User: The target is an SH3-like domain-containing protein from Rhodospirillaceae.

Target sequence: MPRHRSLAGTSFSLIAALLLLAPQTQAQEQVQAQENGAEAASEAPRESGVSTGLPLPRFASLRSDKVNLRRGPGVRYPVDWVYLKRDLPVEVIGEFDTWRKIRDPEGTEGWVHQSMLSGRRTLIVTGGEPVDLTAEADPDSPPRAHVEPGVLGHLLTCQANARTCRAEINDLTGFLPRDRLWGIHRGEQVD

Starting nanobody sequence: EVQLVESGGGLVQPGGSLRLSCAASGFSFRFFIMSWVRQAPGKGLEWIGRIRSDGGTSYNPSLKSLVTISRDNSKNTLYLQMNSLRAEDTATYYCAKERLFLVPPNNGIGADYWGQGTTVTVSS

Modelled complex:
């Protein structure tokens, strides 16, 4: 009695062909992202939010020390998590009515009420080692401070092609390496 | 790699006190919410409490009078002080790392990573 005579073998061949098409989809998305990035001095969104008309995705920050993260867009949806940090940078990735779908630095997603968000730009230092907050945009300029990963700061300005962004950490202003920040998109102009 | 190593467990008499320590490495300890959880023999996990990066704490109401959580960010160390210990406090005590600034809505277990635990036995 054959133990595994099934159509699964034939289906696996078709599934393998579908898997080969996935890289082409990713390449198309990268091309679209590069095209949208060309408008760094203005809005360069992949789409506009249905409630606000603002770009999606876009960075925002938490307005309160206590922000409910809900499973869906409404108070009827359960709270899965609570944020305890004002000014935490988040990425708005969806909109529905007065609700915003956000993604945090660790990839957690959920819905918050629009009143819990601010347009004020903030950042978190990423990576495994401290970075210098330098006095000038040149990364070789004198450091004003050493900033550990996980430190939260204000994003002040950043030119689209700049290697460093102007930021404020604990009332000190200076420049941080762009590739060590979460809170700004690749190629984004922040005035 | 995240590592959490608990110590300070052992045998203690009823009414006694004990301080547990947790050495943390592999992440920026000072910026994460940290917590303690315990498991008595044959029982489920019980959340003890958590401490935020700024030192603010919250506790399981049933344990609040018995425990104090503290941290030393310069030493990457989390502490649990336990007083007036009873036989029912016999358990394995775990140090845990929470998500970045994110807690469960009901003040329960929300940890990403756990230590191996340290065993506390309260017996005459």
């Amino acid at each position: 009695m054959p133990r595994h005579r099934s159509l699964a073998g034939t289906s696996f061949s078709l599934i393998a062909a579908l898997l080969l098409l996935a890289p082409q989809t990713q390449a198309q998305e990268q091309v679209q992202a590069q095209e949208n990035g060309a408008e760094a001095a203005s809005e360069a969104p992949r789409e506009s939010g249905v409630s606000t008309g603002l770009p999606l995705p876009r960075f925002a920050s938490l307005r309160s020390d206590k922000v409910n993260l809900r499973r869906g867009p409404g108070v009827r949806y359960p709270v899965d998590w609570v944020y305890l940090k004002r000014d935490l940078p988040v990425e708005v990735i969806g909109e529905f009515d007065t609700w915003r779908k956000i993604r945090d630095p660790e990839g957690t997603e959920g819905w918050v009420h629009q009143s819990m968000l601010s347009g004020r730009r903030t950042l978190i230092v990423t990576g495994g080692e401290p970075v210098d907050l330098t006095a000038e945009a040149d990364p070789d300029s004198p450091p004003r401070a050493h900033v550990e990963p996980g430190v939260l700061g204000h994003l002040l300005t950043c030119q689209a092609n700049a290697r460093t962004c102007r930021a404020e950490i604990n009332d000190l202003t200076g420049f941080l390496p762009r590739d060590r920040l979460w809170g700004i998109h690749r190629g984004e102009q922040v005035d | 790699e995240v590592q959490l190593v608990e110590s300070g467990g052992g045998l203690v008499q009823p009414g006694g006190s004990l301080r547990l320590s947790c050495a943390a490495s592999g992440f920026s300890f000072r910026f994460f919410i940290m917590s303690w959880v315990r498991q008595a023999p044959g029982k489920g996990l019980e959340w003890i409490g958590r401490i935020r990066s700024d030192g603010g704490t919250s506790y399981n109401p049933s344990l609040k009078s018995l425990v104090t959580i503290s941290r030393d960010n310069s030493k990457n160390t989390l502490y649990l002080q336990m007083n007036s210990l009873r036989a029912e406090d016999t358990a394995t005590y775990y140090c845990a790392k929470e998500r970045l600034f994110l807690v469960p809505p009901n003040n329960g277990i929300g940890a990403d990573y756990w230590g191996q635990g340290t065993t506390v036995t309260v017996s005459s």

All structures here are modeled, and the effects on binding are estimates that no experiment has tested.

The first step is P105→R in the binder's CDR3. What does it do?

Expert: The proline rests against the target's V79 and D80. Replacing it is predicted to boost binding greatly, so R105 enters the working design. The arginine lies against target V79 and V82, and its backbone hydrogen-bonds to that of D80. Proline has no amide hydrogen to donate, which may explain the gain, though the binder also shifts and adds contacts elsewhere.

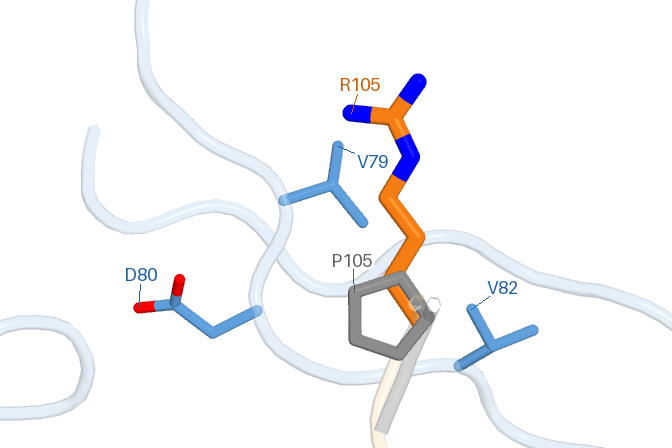
P105→R beside target V79, D80 and V82, with the old side chain gray, the new one orange and target residues blue. These views use one predicted model apiece and draw its polar contacts as dashes; some don't hold up in repeat predictions, and the text doesn't count them.

User: What about S53→D in CDR2?

Expert: The serine has no consistent partner on the target. With aspartate, the design is more likely to bind, by the model, and the substitution is kept. D53 forms a salt bridge with target K85, so charge pairing is the probable reason. Binder I33 also settles against target L84.

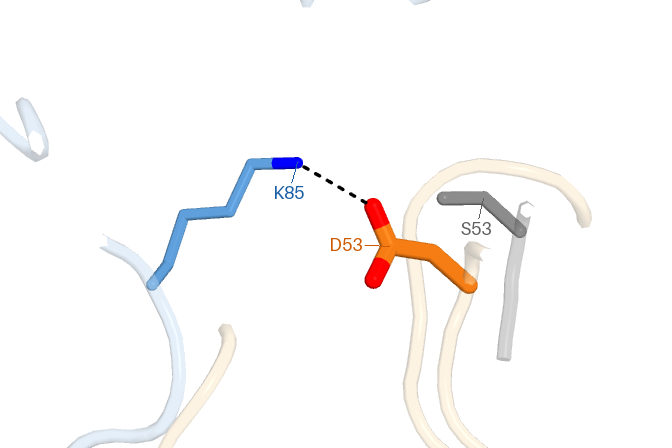
S53→D with target K85.

User: How does R99→K in CDR3 compare?

Expert: R99 leans on target W81. The swap is predicted to be tolerated, with no clear gain, so arginine stays. Lysine reaches the same ring, suggesting that either long, positive side chain can serve.

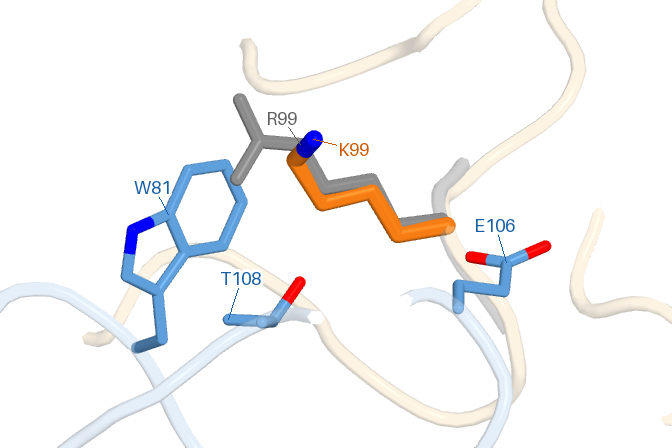
R99→K near target W81, E106 and T108.

User: What if R105→P puts the proline back?

Expert: R105 touches target V79 and V82 and bonds to the backbone of D80. Predicted binding is about the same after the reversal, and the working design retains arginine. Proline returns to V79 and D80 without the hydrogen bond. The contacts don't explain why the first step's large effect isn't undone. D53 is now present, so arginine's advantage may depend on context.

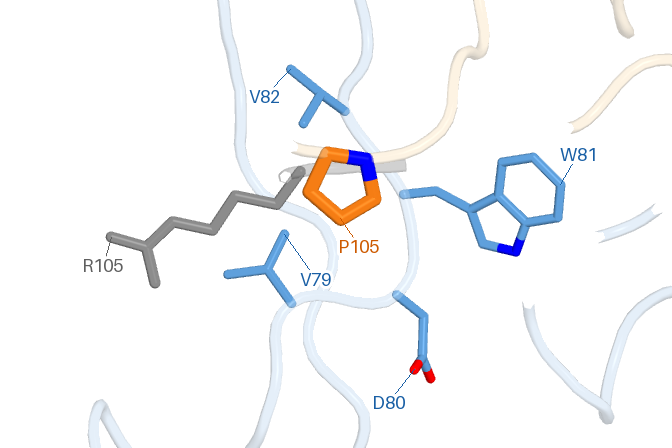
R105→P alongside target V79, D80, W81 and V82.

User: What happens with R30→K in CDR1 and L102→V in CDR3 together?

Expert: R30 only grazes target E148, while L102 nestles among target L69, W81, V82, Y83 and T108. The pair is predicted to be highly damaging and is dropped. K30 gains a salt bridge with E148, but V102 no longer reaches L69 or T108. The shorter valine plausibly underfills a largely hydrophobic pocket, although this step cannot separate the two substitutions.

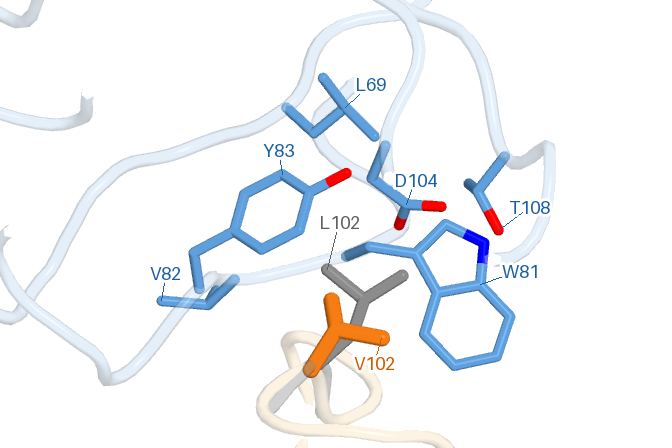
L102→V among target L69, W81, V82, Y83, D104 and T108.

User: And F101→G in CDR3?

Expert: F101 lies against target K85 and L88, with a main-chain hydrogen bond to L84. Removing its ring leaves predicted binding essentially unchanged, and the working design stays as it is. Glycine preserves the hydrogen bond, so the backbone seems to matter more here than the side chain.

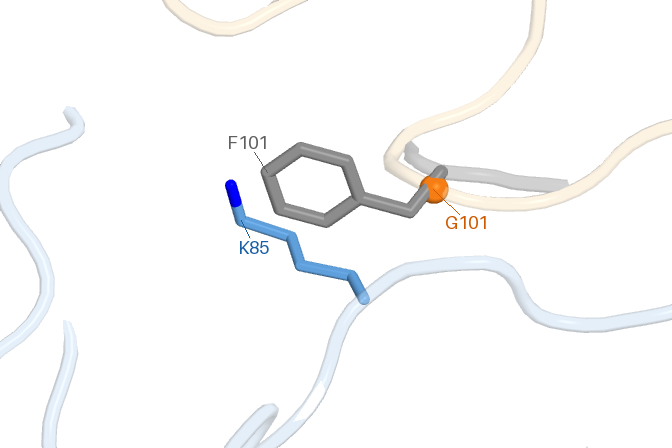
F101→G next to target K85.

User: What comes of combining F31→Y in CDR1 with V103→Y in CDR3?

Expert: F31 covers target G150 and V151, and V103 touches target L84 while pairing with the backbone of V82. By the model, this variant is far less likely to bind, so it is set aside. Both tyrosines keep those contacts, and Y31 adds target E148 and P149. However, binder I33 leaves L84, and binder D53 loses its bridge to K85. Extra bulk may displace the binder, but neither substitution can be blamed individually.

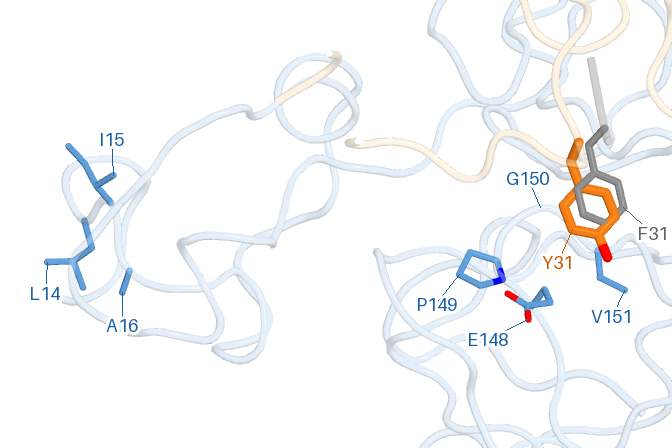
F31→Y with target residues including E148, P149, G150 and V151.

User: How does L102→M fare?

Expert: Leucine occupies the pocket formed by target L69, W81, V82, Y83 and T108. Methionine is predicted to diminish binding and is not adopted. It keeps W81, Y83 and T108 but misses the others, and the binder takes a different pose. Hydrophobicity alone appears insufficient, with leucine's branched shape probably fitting better.

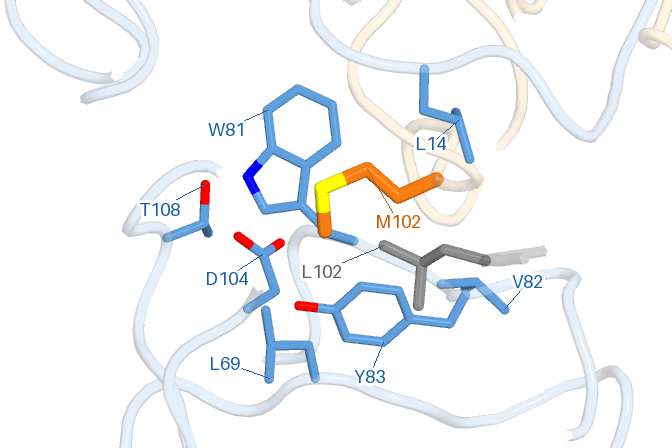
L102→M amid target L69, W81, V82, Y83 and T108.

User: What does G26→Q in CDR1 do?

Expert: G26 just brushes target S13. The substitution is predicted to be neutral, so glycine remains. Glutamine finds no lasting contact, as might be expected at the edge of an interface.

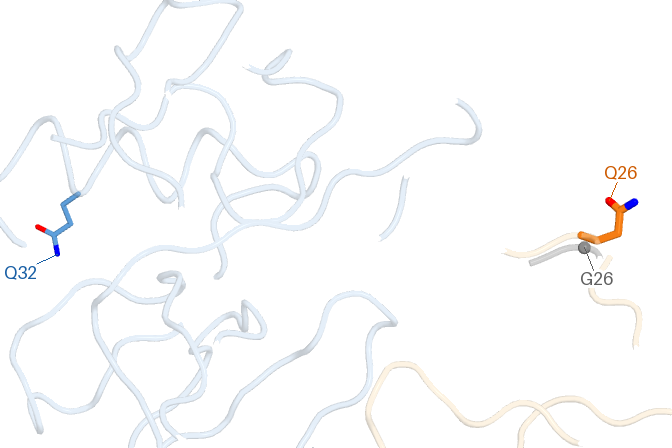
G26→Q with target Q32.

User: And R30→N, in the same loop?

Expert: R30 has only marginal contact with target E148. The variant is about as likely to bind, by the model, and is not carried forward. Asparagine engages nothing consistently, and there was probably little to lose.

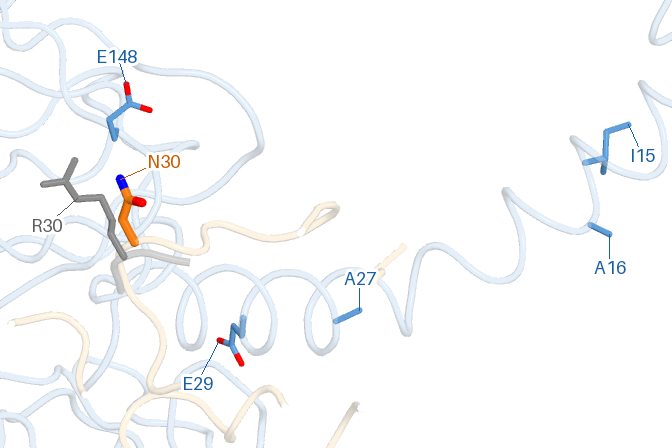
R30→N with target I15, A16, A27, E29 and E148.

User: What is the effect of L100→F in CDR3?

Expert: L100 sits against the target's P105 and E106, and its backbone hydrogen-bonds to E106. Phenylalanine is predicted to be tolerated without benefit, leaving leucine in place. The ring keeps these contacts and adds target L88 and I124, but binder F101 loses L88. The neighbors may simply be trading the same surface.

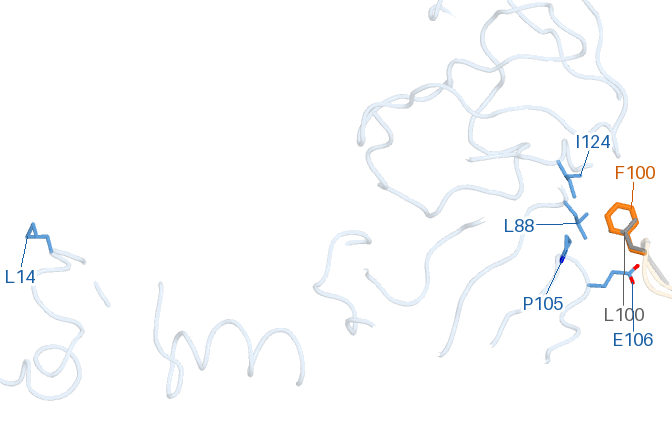
L100→F beside target L88, P105, E106 and I124.

User: What about L102→Q?

Expert: This leucine contacts target L69, W81, V82, Y83 and T108. Glutamine is predicted to diminish binding sharply, so the working design keeps L102. Q102 hydrogen-bonds to target D104 but, of the old partners, retains only Y83. The new bond probably cannot repay the lost packing and the cost of taking an amide out of water.

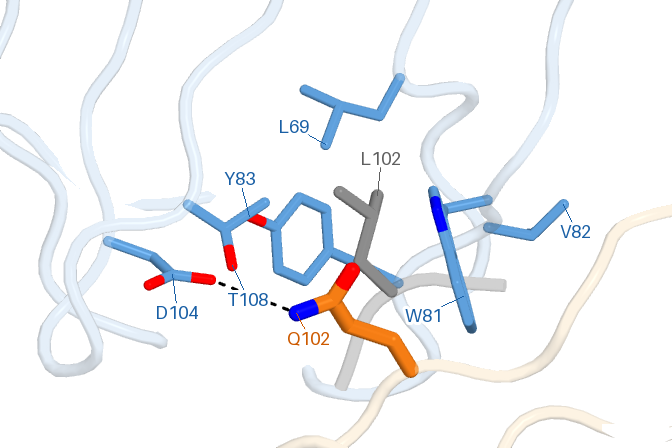
L102→Q with target L69, W81, V82, Y83, D104 and T108.

User: Suppose R52→Q in CDR2 comes with Y113→F in CDR3?

Expert: R52 rests on target L84, and Y113 skims target T10 and F12. Together the substitutions make no appreciable difference to predicted binding, and neither is kept. Q52 still meets L84, while F113 lightly touches target R5 and S6. Neither the arginine's charge nor the tyrosine's hydroxyl seems essential.

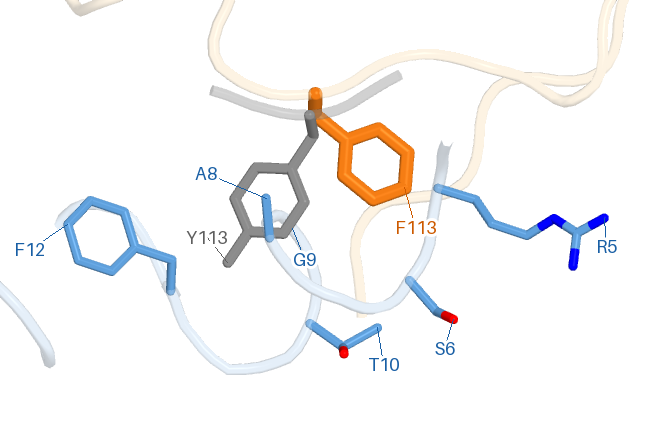
Y113→F near target R5, S6, T10 and F12.

User: How about F32→Y in CDR1 together with F101→G?

Expert: F32 scarcely reaches target E106, while F101 contacts target K85 and L88 and bonds to the backbone of L84. The combination is predicted to be advantageous, and both substitutions join the working design. Y32 presses against E106 and hydrogen-bonds to it, and G101 keeps the backbone bond. Binder R30 also gains a salt bridge to target E148, and binder R99 a hydrogen bond to target T108. Since F101→G alone was neutral, the new hydroxyl is the likelier cause, though glycine may help the loop adjust.

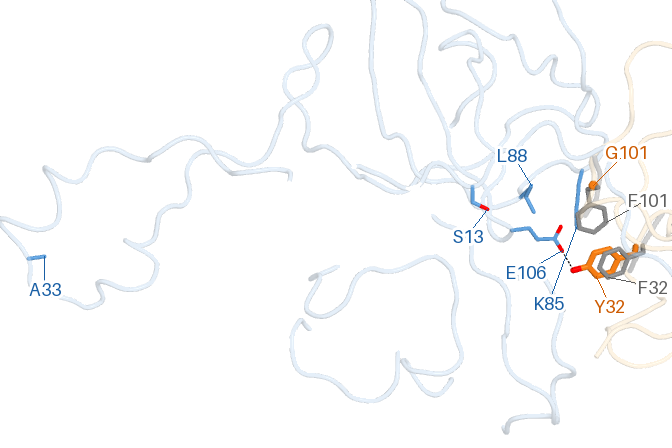
F32→Y and F101→G with target K85, L88 and E106.

User: What follows from G110→I in CDR3?

Expert: G110 makes glancing contact with target W81. With isoleucine, the design is much less likely to bind, by the model, so glycine is retained. I110 does pack against W81, so the contacts don't account for the result. The loop may need glycine's small size or unusual backbone freedom.

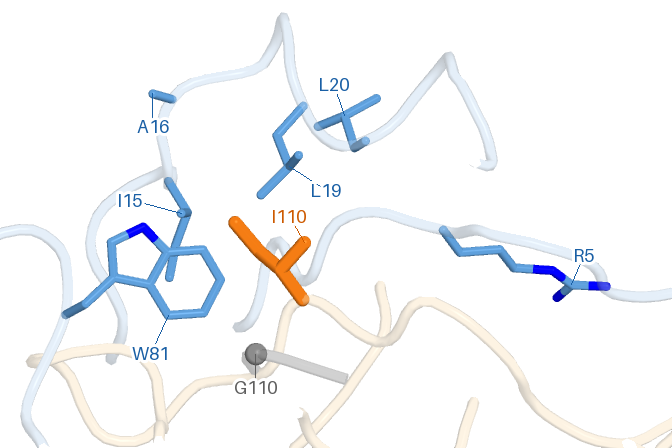
G110→I with target residues including R5 and W81.

User: And K97→E with Y113→Q, both in CDR3?

Expert: K97 is at the fringe of target E106, and Y113 at the fringe of target R5. This step is predicted to be severely damaging and is discarded. Neither new residue holds a target contact. Despite new salt bridges elsewhere, CDR1 loses the links from R30, F31 and Y32 to target E148, G150 and E106, respectively. A negative charge near E106 could be responsible, but the two effects aren't separated.

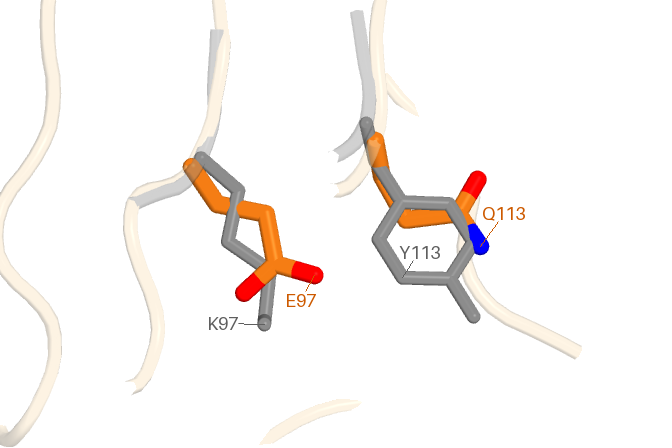
K97→E and Y113→Q, with no target residue near enough to be drawn.

User: What does G110→N give?

Expert: The glycine, again, only just meets target W81. Asparagine is predicted to diminish binding and is not taken up. Like isoleucine, it lies against W81, though its penalty is smaller. With both a polar and a nonpolar side chain disfavored, space or loop geometry is the likely constraint.

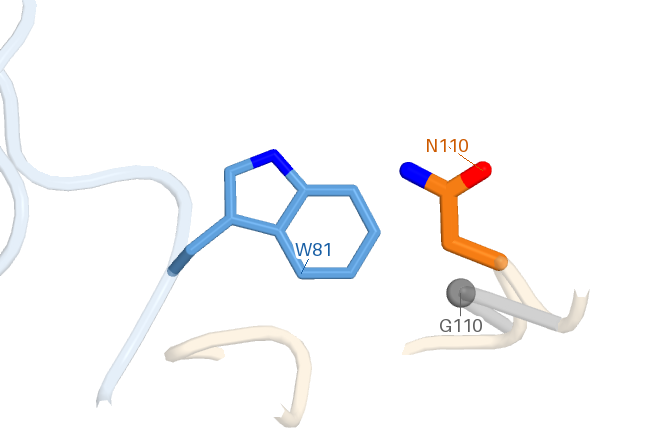
G110→N beside target W81.

User: Which design comes out best overall?

Expert: It is the working design carrying F32→Y, S53→D, F101→G and P105→R. By the model, it is far more likely to bind than the starting nanobody, and its interface is predicted with confidence.

Final sequence: EVQLVESGGGLVQPGGSLRLSCAASGFSFRFYIMSWVRQAPGKGLEWIGRIRDDGGTSYNPSLKSLVTISRDNSKNTLYLQMNSLRAEDTATYYCAKERLGLVPRNNGIGADYWGQGTTVTVSS

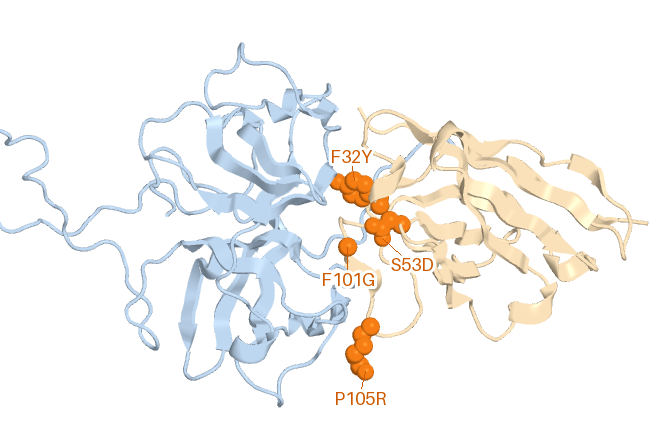
The whole final complex, with the target pale blue, the binder pale orange and the side chains that differ from the start as orange spheres.

User: What does this target want from a binder?

Expert: The predictions favor a CDR3 that runs along the target's D80 to L84 stretch, with binder positions 101, 103 and 105 making backbone hydrogen bonds to L84, V82 and D80. The clearest side-chain preference is leucine at 102, against target W81, V82, Y83 and T108. Methionine and glutamine both do worse there, as does valine in a paired step. Binder P104 adds packing on W81, and position 100 accepts leucine or phenylalanine. Position 101 needs no side chain, and arginine's advantage over proline at 105 appears in only one of two backgrounds.

Around that core, the predictions favor polar partners for the target's charged loop residues: aspartate at binder 53 for K85 and, probably, tyrosine at binder 32 for E106. Binder F31 covers target G150 and V151, while binder positions 26, 30, 52 and 99 show some latitude.

They argue against replacing the binder's G110 and, less specifically, against enlarging positions 31 and 103 together or combining an acidic 97 with glutamine at 113. Added contacts alone do not ensure better predicted binding, and they seem most useful when they suit the local chemistry and leave the loop's fit intact.